# A helical minibinder against a head-tail connector protein

The starting design was a 74-residue minibinder that laid two of its helices against a largely helical face of the head-tail connector protein from Anaerotignum faecicola.

Target sequence: MQKVVILMKLREVSAENLIRFAKIDDADEEPEVIEAIIEAGRKFVLSQTGLELEETDDKPDLAVAMLMVCADMYDNRSYETATGKAPSVNLAAQAIINQYCRNIL

Starting binder: NFFISRLSKMSRKEQEKVAIAMLILANWLSRQYKKNGGEISEETMEKFYSGFDEIEEKAENGELDGNFSFLKDL

Backbone model:
Amino acid sequence: MQKVVILMKLREVSAENLIRFAKIDDADEEPEVIEAIIEAGRKFVLSQTGLELEETDDKPDLAVAMLMVCADMYDNRSYETATGKAPSVNLAAQAIINQYCRNIL
Amino acid sequence: NFFISRLSKMSRKEQEKVAIAMLILANWLSRQYKKNGGEISEETMEKFYSGFDEIEEKAENGELDGNFSFLKDL
Repeated sequence: MQKVVILMKLREVSAENLIRFAKIDDADEEPEVIEAIIEAGRKFVLSQTGLELEETDDKPDLAVAMLMVCADMYDNRSYETATGKAPSVNLAAQAIINQYCRNIL
Repeated sequence: NFFISRLSKMSRKEQEKVAIAMLILANWLSRQYKKNGGEISEETMEKFYSGFDEIEEKAENGELDGNFSFLKDL
């Protein structure tokens, strides 16, 4: 049985989803970097929204925001640098995150 | 090369148009999720990726001109 339905939950965003979304050609060269970016992107969205992971299960637009953040990190390919200074967050990802942000700035 | 990651190289005006387009697409996906009882079908995901590809193509070609009807009729 082929599982072709992708549930866009933040907790379920995978390296395969990012590779498809960002059209990554060289993912096999450093698979550990892709997995690290996925973990960092998920944590970033949770940190920015202030939501618990379970609260994000019904918000697939946050999964889209995570993918956009992860794609930005991949283009820079330095998530370690991102922990030392904030990664560039595109306007679309920030707009989606702000819809759920509990801290309005 | 991932187009969204290169947004910082575009003018502010172009960045804003891309952001609006992506927000419309993400909100559309959330509406499909709710309409389908908490599921996103393969057909819905293909429409999502098609919409995303069209946003990229229009932005690269200078055709993202503030008319987002191609996203509202998915």

Binder helix 2 ran from target Leu91 past Met68, Ile96 and Val64 to Pro60. Helix 3 covered target Phe21 and offered acidic side chains to target Arg20 and Lys23. All structures and binding outcomes here were computed, not measured at the bench. Each design was made from the template, meaning the best design up to that point.

## Helix 2 and the N-terminus

The first design combined R12I and M22L in helix 2, where Arg12 had rested on target Leu91 and Met22 on target Met68. It was a poorer predicted binder and was dropped. The binder could not be placed reliably, so there were no new contacts to interpret, and either change could have been responsible.

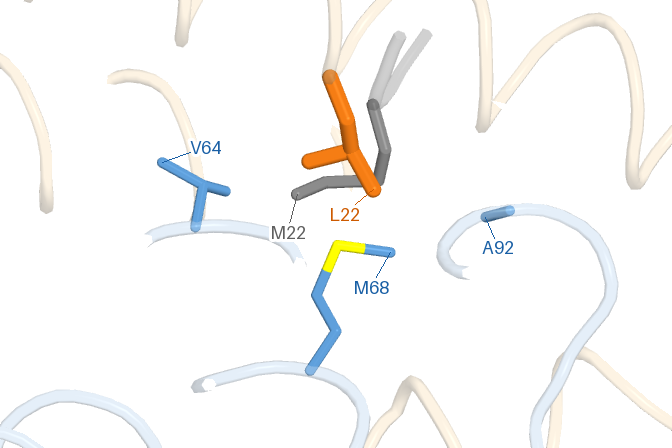
M22L near target Val64, Met68 and Ala92, with the old side chain gray, the new one orange and target residues blue. In every panel, a dashed line is a polar contact in that particular model; some don't hold up in repeat predictions, and the text doesn't count them.

F2L altered the N-terminal loop, where Phe2 had no consistent partner on the target. The change was predicted to be neutral and was not kept. Leucine reached target Ala22 and Asp75, apparently to little advantage.

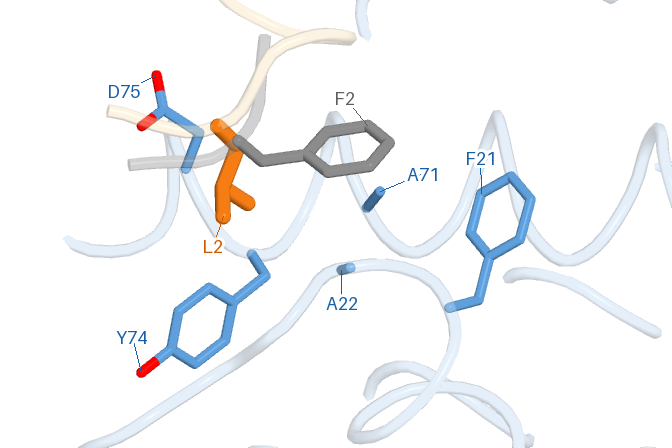
F2L with target Ala22, Tyr74 and Asp75.

R12N and L29A shortened two helix 2 side chains, which had lain against target Leu91 and Met8, respectively. The pair was strongly disfavored by the calculation, and no dependable pose emerged. Cutting leucine back to a methyl group may have left a hydrophobic gap, though its effect could not be separated from that of R12N.

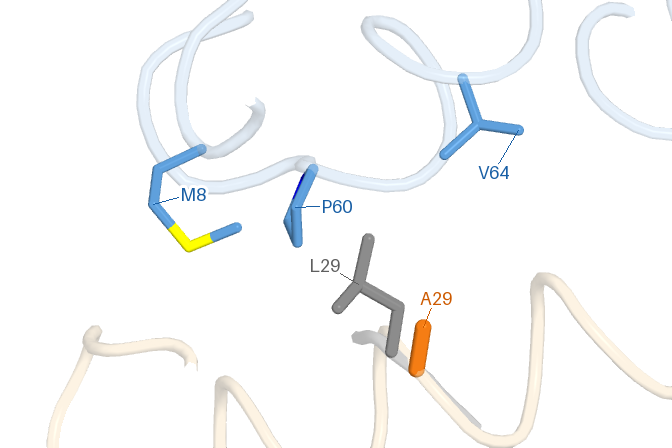
L29A with target Met8, Pro60 and Val64.

S30K replaced a helix 2 serine that had hydrogen-bonded to the backbone of target Asp61. This design was a better predicted binder and became the template. Lys30 lay against target Pro60 and hydrogen-bonded to target Tyr100. Its length probably helped, providing methylene groups for packing and an amine that could reach the tyrosine.

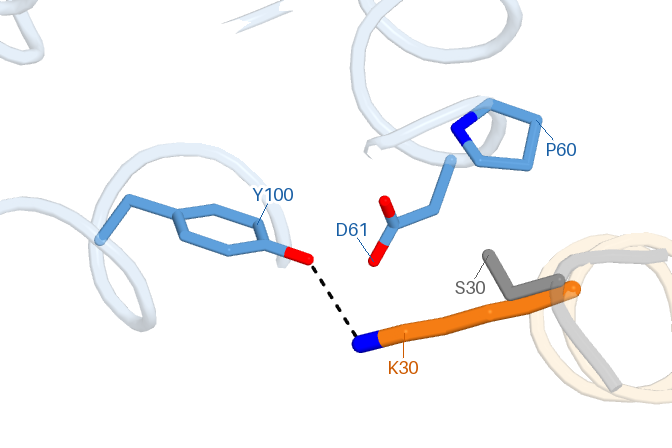
S30K with target Pro60, Asp61 and Tyr100.

## The connecting loop and the helices on either side

A19F and E39M came together. Ala19 in helix 2 had sat against target Leu91 and Ala92, and Glu39 in the following loop against target Leu7. The design was expected to be a weaker binder and was set aside. Phe19 kept both neighbors and added target Ala95, while Met39 shifted to target Val5. The ring may have crowded a site suited to alanine, but the contacts did not establish a cause.

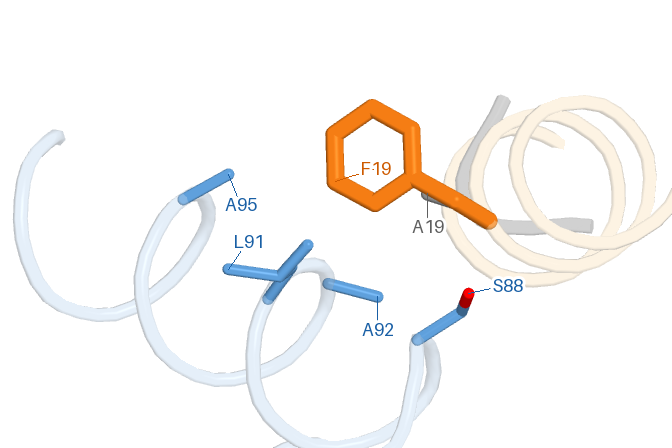
A19F with target Leu91, Ala92 and Ala95.

E46R reversed a charge on helix 3, where the template's Glu46 only grazed target Arg20. The calculation showed no preference, and the template stood. Arg46 made no lasting target contact, suggesting that this position contributed little.

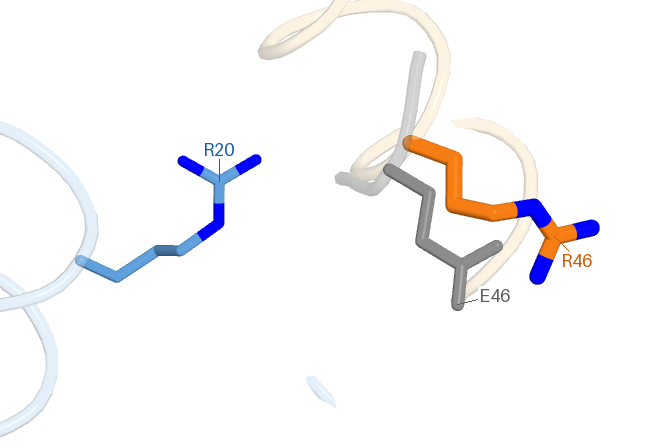
E46R with target Arg20.

## Helix 1 and positions across the main face

I4Y put an aromatic ring in helix 1, where Ile4 had touched target Ala71. It was predicted to be neutral and was not carried forward. Tyr4 leaned on target Asp75 instead, and binder Gln15 met target Ser88, seemingly an even exchange.

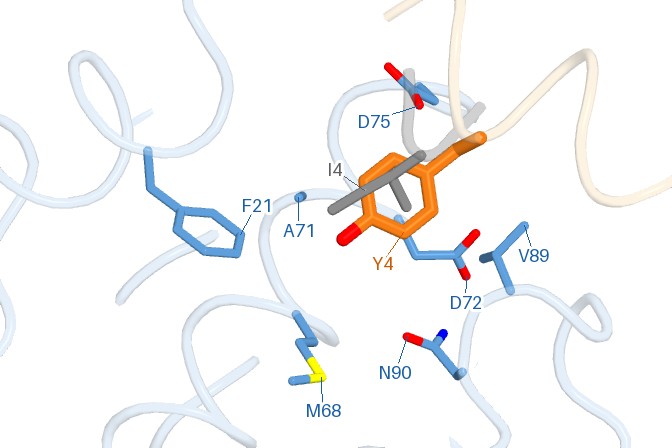
I4Y with target Ala71, Asp72 and Asp75.

N1S and G51I changed the first residue and a helix 3 glycine, neither of which had engaged the target consistently. The pair was favored by the calculation, and both entered the template. Ser1 settled against target Ala22, and its backbone hydrogen-bonded to target Asp75. Ile51 found no steady partner, but replacing glycine can stabilize a helix, so either change might have helped.

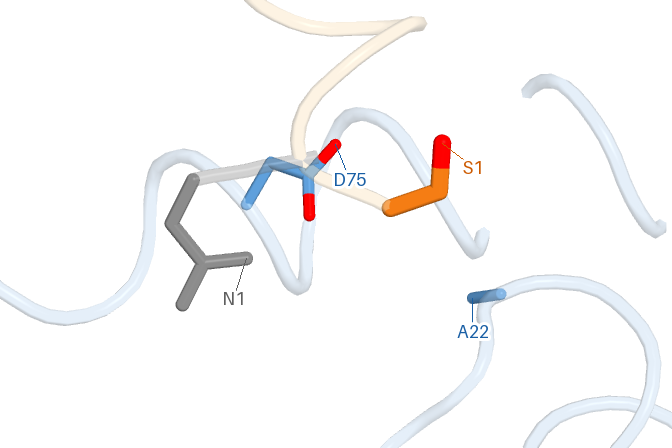
N1S with target Ala22 and Asp75, the old binder overlaid on the new pose.

F3M was paired with L29A. Phe3 in helix 1 had no regular target contact, whereas Leu29 now touched both target Met8 and Pro60. The result was a much poorer predicted binder with no reliable placement. Two large setbacks sharing L29A pointed toward the leucine's packing, although that change was never tested alone.

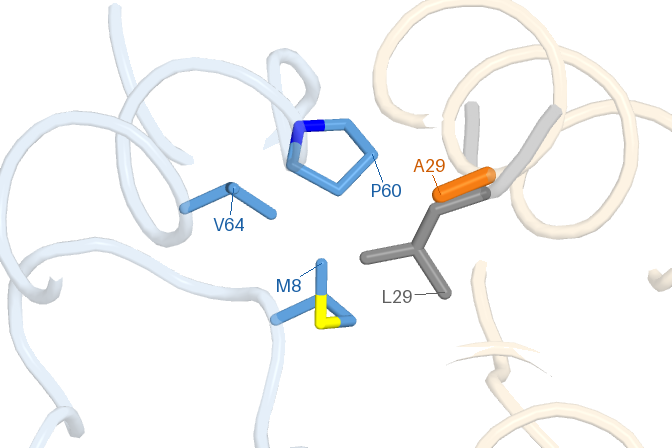
L29A beside target Met8, Pro60 and Val64.

F2G and S5R both lay near target Asp75, which Phe2 had merely brushed and Ser5 had held through packing and a backbone hydrogen bond. Together they were predicted to be beneficial, and both were kept. The backbones of binder Gly2, Phe3 and Arg5 now all bonded to that aspartate, and the Arg5 side chain bonded to its backbone. Elsewhere, binder Tyr49 gained a hydrogen bond to target Asn17, while binder Ala26 lost touch with target Ile96. The first turn of a helix has free amide groups that suit a carboxylate, so better capping by the target was a plausible reason.

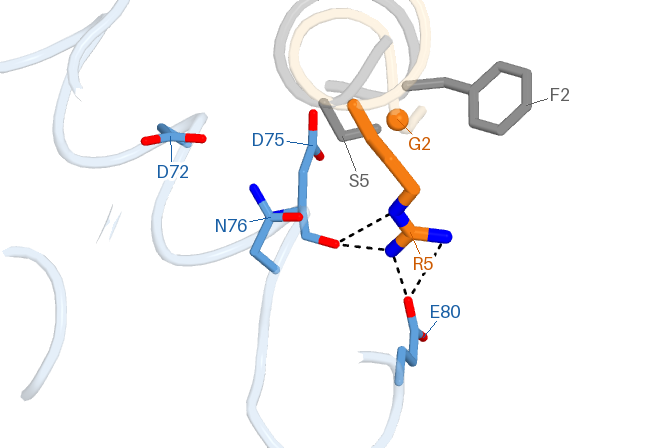
S5R and F2G with target Asp72, Asp75 and Asn76.

L23T and E42R affected Leu23 in helix 2, which had covered target Ala95 and Ile96, and Glu42 in helix 3, which had touched target Ile6. The combination was predicted to be deleterious. Thr23 only skimmed target Ala95, Ile96 and Gln99, Arg42 had no stable partner, and binder Tyr49 lost its bond to target Asn17. Thinner hydrophobic packing was a likely contributor, though the charge reversal could also have mattered.

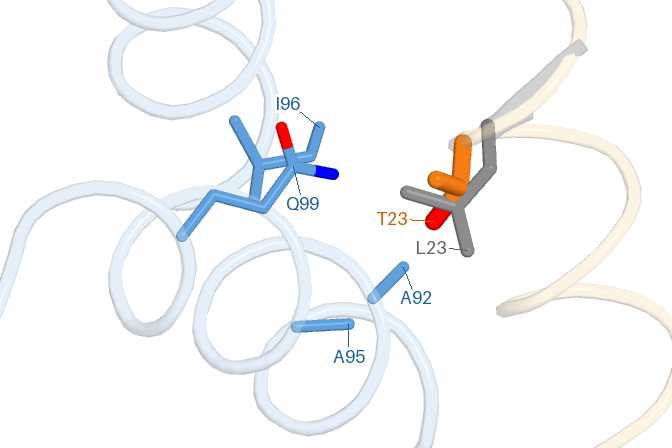
L23T with target Ala95, Ile96 and Gln99.

E43I replaced a helix 3 glutamate that had no persistent target contact. The design was expected to bind about as well as the template and was not adopted. Binder Phe48 picked up target Leu67, but Ile43 itself remained unengaged, which probably explained the indifference.

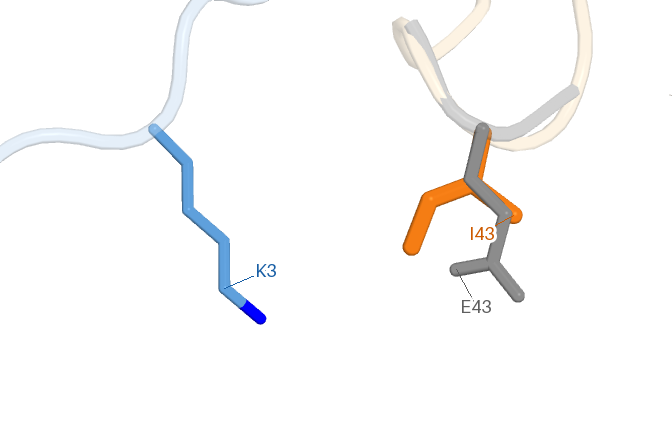
E43I with target Lys3.

I4N returned to binder Ile4, which by now touched target Ala71 and Asp72 and bonded through its backbone to target Asp75. The design was expected to be a stronger binder and became the template. Asn4 lay against both aspartates, kept the backbone bond and added a side-chain hydrogen bond to target Asp75. Binder Ser1 gained a backbone pairing with target Ala22 and contact with target Tyr74, although the backbone of binder Arg5 let go of target Asp75. A hydrogen-bond donor plausibly suited this acidic patch better than isoleucine, but the surrounding adjustments may have shared in the gain.

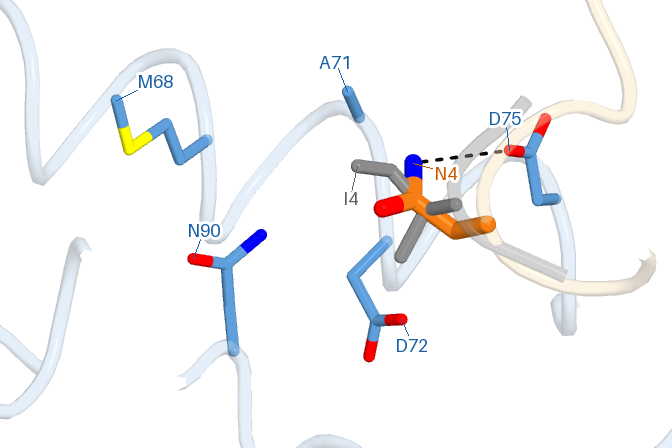
I4N with target Ala71, Asp72 and Asp75.

## Aromatic contacts and charged edges

F52K replaced a helix 3 ring that had rested on target Phe21. It was predicted to be neutral, and Phe52 stayed. Lys52 still lay along that target residue and also hydrogen-bonded to its backbone, perhaps offsetting contacts lost at binder Ser1 and Tyr49.

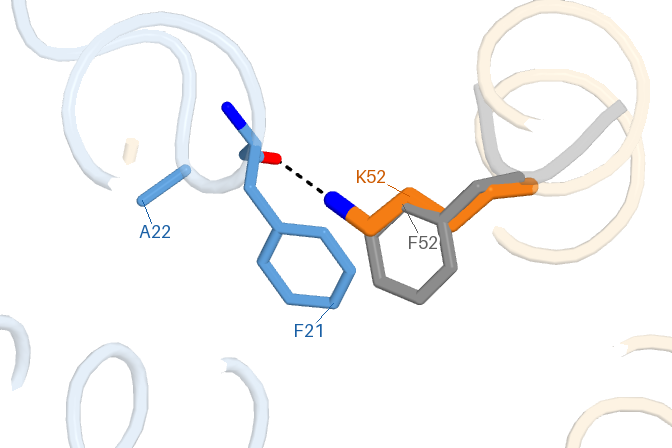
F52K with target Phe21 and Ala22.

N4Y and S8R enlarged two helix 1 residues: Asn4, which had engaged target Asp72 and Asp75, and Ser8, which had no settled contact. The pair was disfavored by the calculation. Tyr4 touched target Ala71 and both aspartates but lacked the side-chain hydrogen bond. Arg8 formed a salt bridge with target Asp72 and met target Pro87 and Val89. The added bulk may have shifted the binder, since its Ser1 and Lys30 both lost contacts.

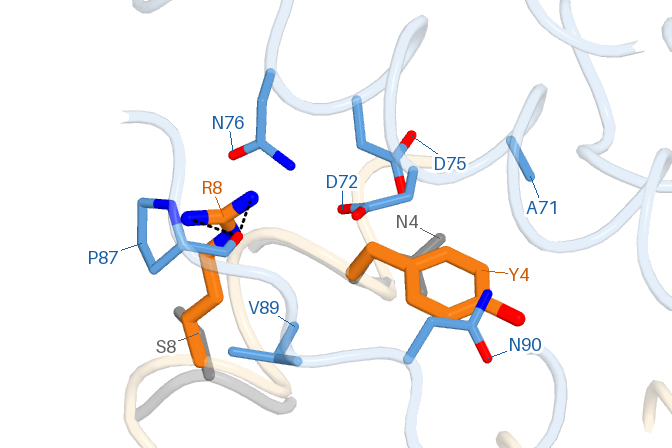
N4Y and S8R with target Asp72, Asp75, Pro87 and Val89.

Y33H changed a helix 2 tyrosine that had leaned on target Asp58 and Pro60. The calculation neither favored nor disfavored it, and the template was retained. Histidine kept both contacts, so a smaller ring seemed sufficient.

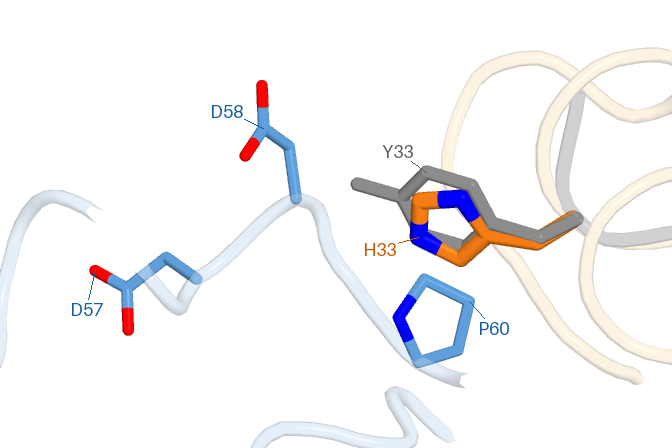
Y33H with target Asp57, Asp58 and Pro60.

N4Y was then combined with Y33H, replacing the asparagine bonded to target Asp75 and the ring on target Asp58 and Pro60. This was a comparable predicted binder and was not kept. His33 preserved its contacts, while Tyr4 spread over target Met68, Ala71, Asp72 and Asp75 with its backbone bond intact. Broader packing may have compensated for the missing side-chain bond, which cast suspicion on S8R in the earlier pair.

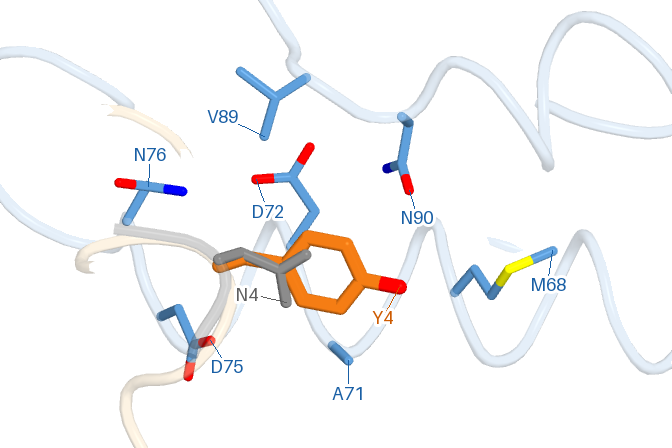
N4Y with target Met68, Ala71, Asp72 and Asp75.

E56Y replaced the helix 3 glutamate that had formed a salt bridge with target Lys23. It was predicted to be strongly deleterious. Tyr56 found no steady partner, binder Ser1 lost its backbone bond to target Ala22 and its contact with target Tyr74, and binder Asn4 lost its side-chain bond to target Asp75. The charge pair probably helped to position this whole edge of the interface.

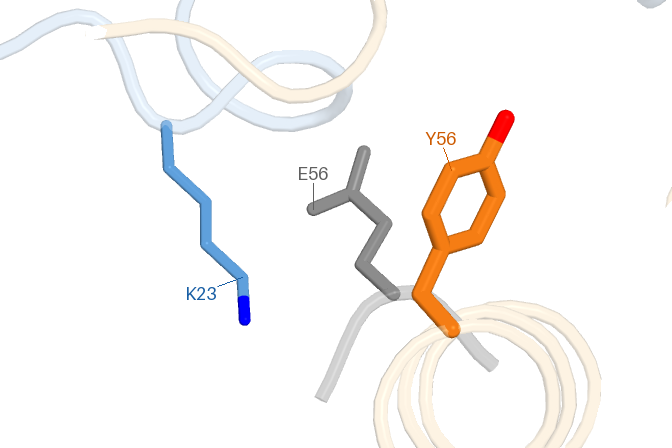
E56Y with target Lys23.

S8R and A26S changed the unengaged Ser8 and a helix 2 alanine that had sat on target Val64. The design was expected to be a weaker binder. Arg8 bridged to target Asp72 and hydrogen-bonded to target Asn76 and Ser88, while Ser26 made only glancing contact with target Asp61, Val64 and Ile96. Binder Ser1 again lost contacts. Either a disturbed N-terminus or a hydroxyl on a nonpolar surface could have accounted for the result.

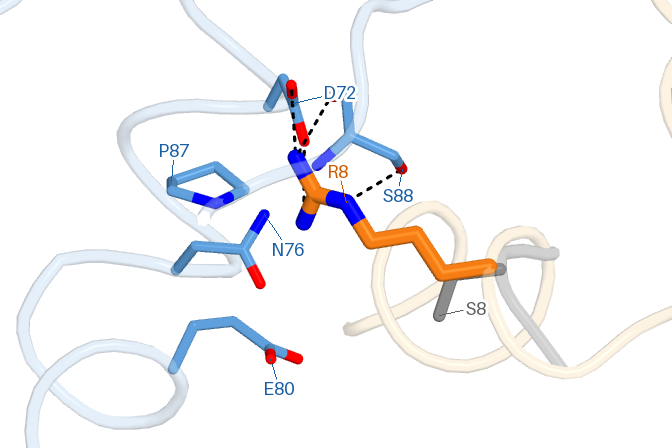
S8R with target Asp72, Asn76 and Ser88.

## The whole interface

The best design was the template established by I4N, carrying N1S, F2G, I4N, S5R, S30K and G51I. It was a far better predicted binder than the starting design, and its interface was modelled with confidence.

Final binder: SGFNRRLSKMSRKEQEKVAIAMLILANWLKRQYKKNGGEISEETMEKFYSIFDEIEEKAENGELDGNFSFLKDL

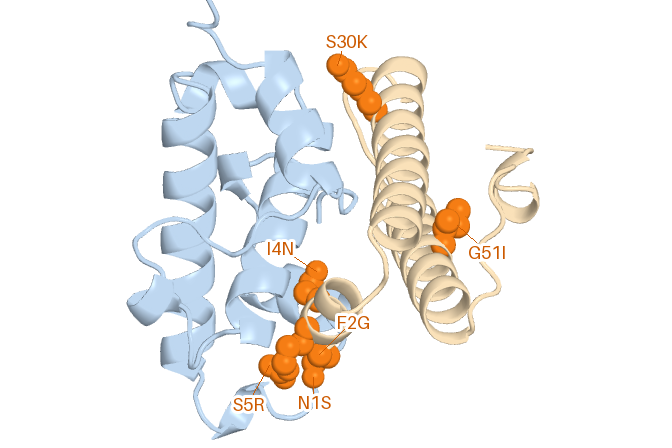
The final complex, with the target pale blue, the binder pale orange and side chains that differ from the start as orange spheres.

The predictions favored a hydrophobic center held by polar anchors. In the center, binder Ala19, Met22, Leu23 and Ala26 covered the target surface around Leu91, Met68, Ile96 and Val64. Binder Leu29, Ile40 and Met45 gathered on target Met8, and binder Phe48, Tyr49 and Phe52 on target Phe21.

The favored anchors were a lysine at binder position 30, reaching target Asp61 and Tyr100, a glutamate at position 56, joining binder Asp53 on target Lys23, and an N-terminus that presented its backbone to target Asp75. That terminus fared best with small residues at positions 1 and 2, asparagine at 4 and arginine at 5, though only the asparagine's benefit was isolated, and tyrosine matched it in one pairing. Binder positions 33, 43, 46 and 52 tolerated the replacements tried.

The clearest thing to avoid was giving up the binder's Glu56 salt bridge. On the less direct evidence of paired changes, the predictions also argued against shrinking binder Leu29 or Leu23, enlarging Ala19, making Ala26 polar, replacing Arg12, or placing arginine at position 8, despite the new contacts it made there.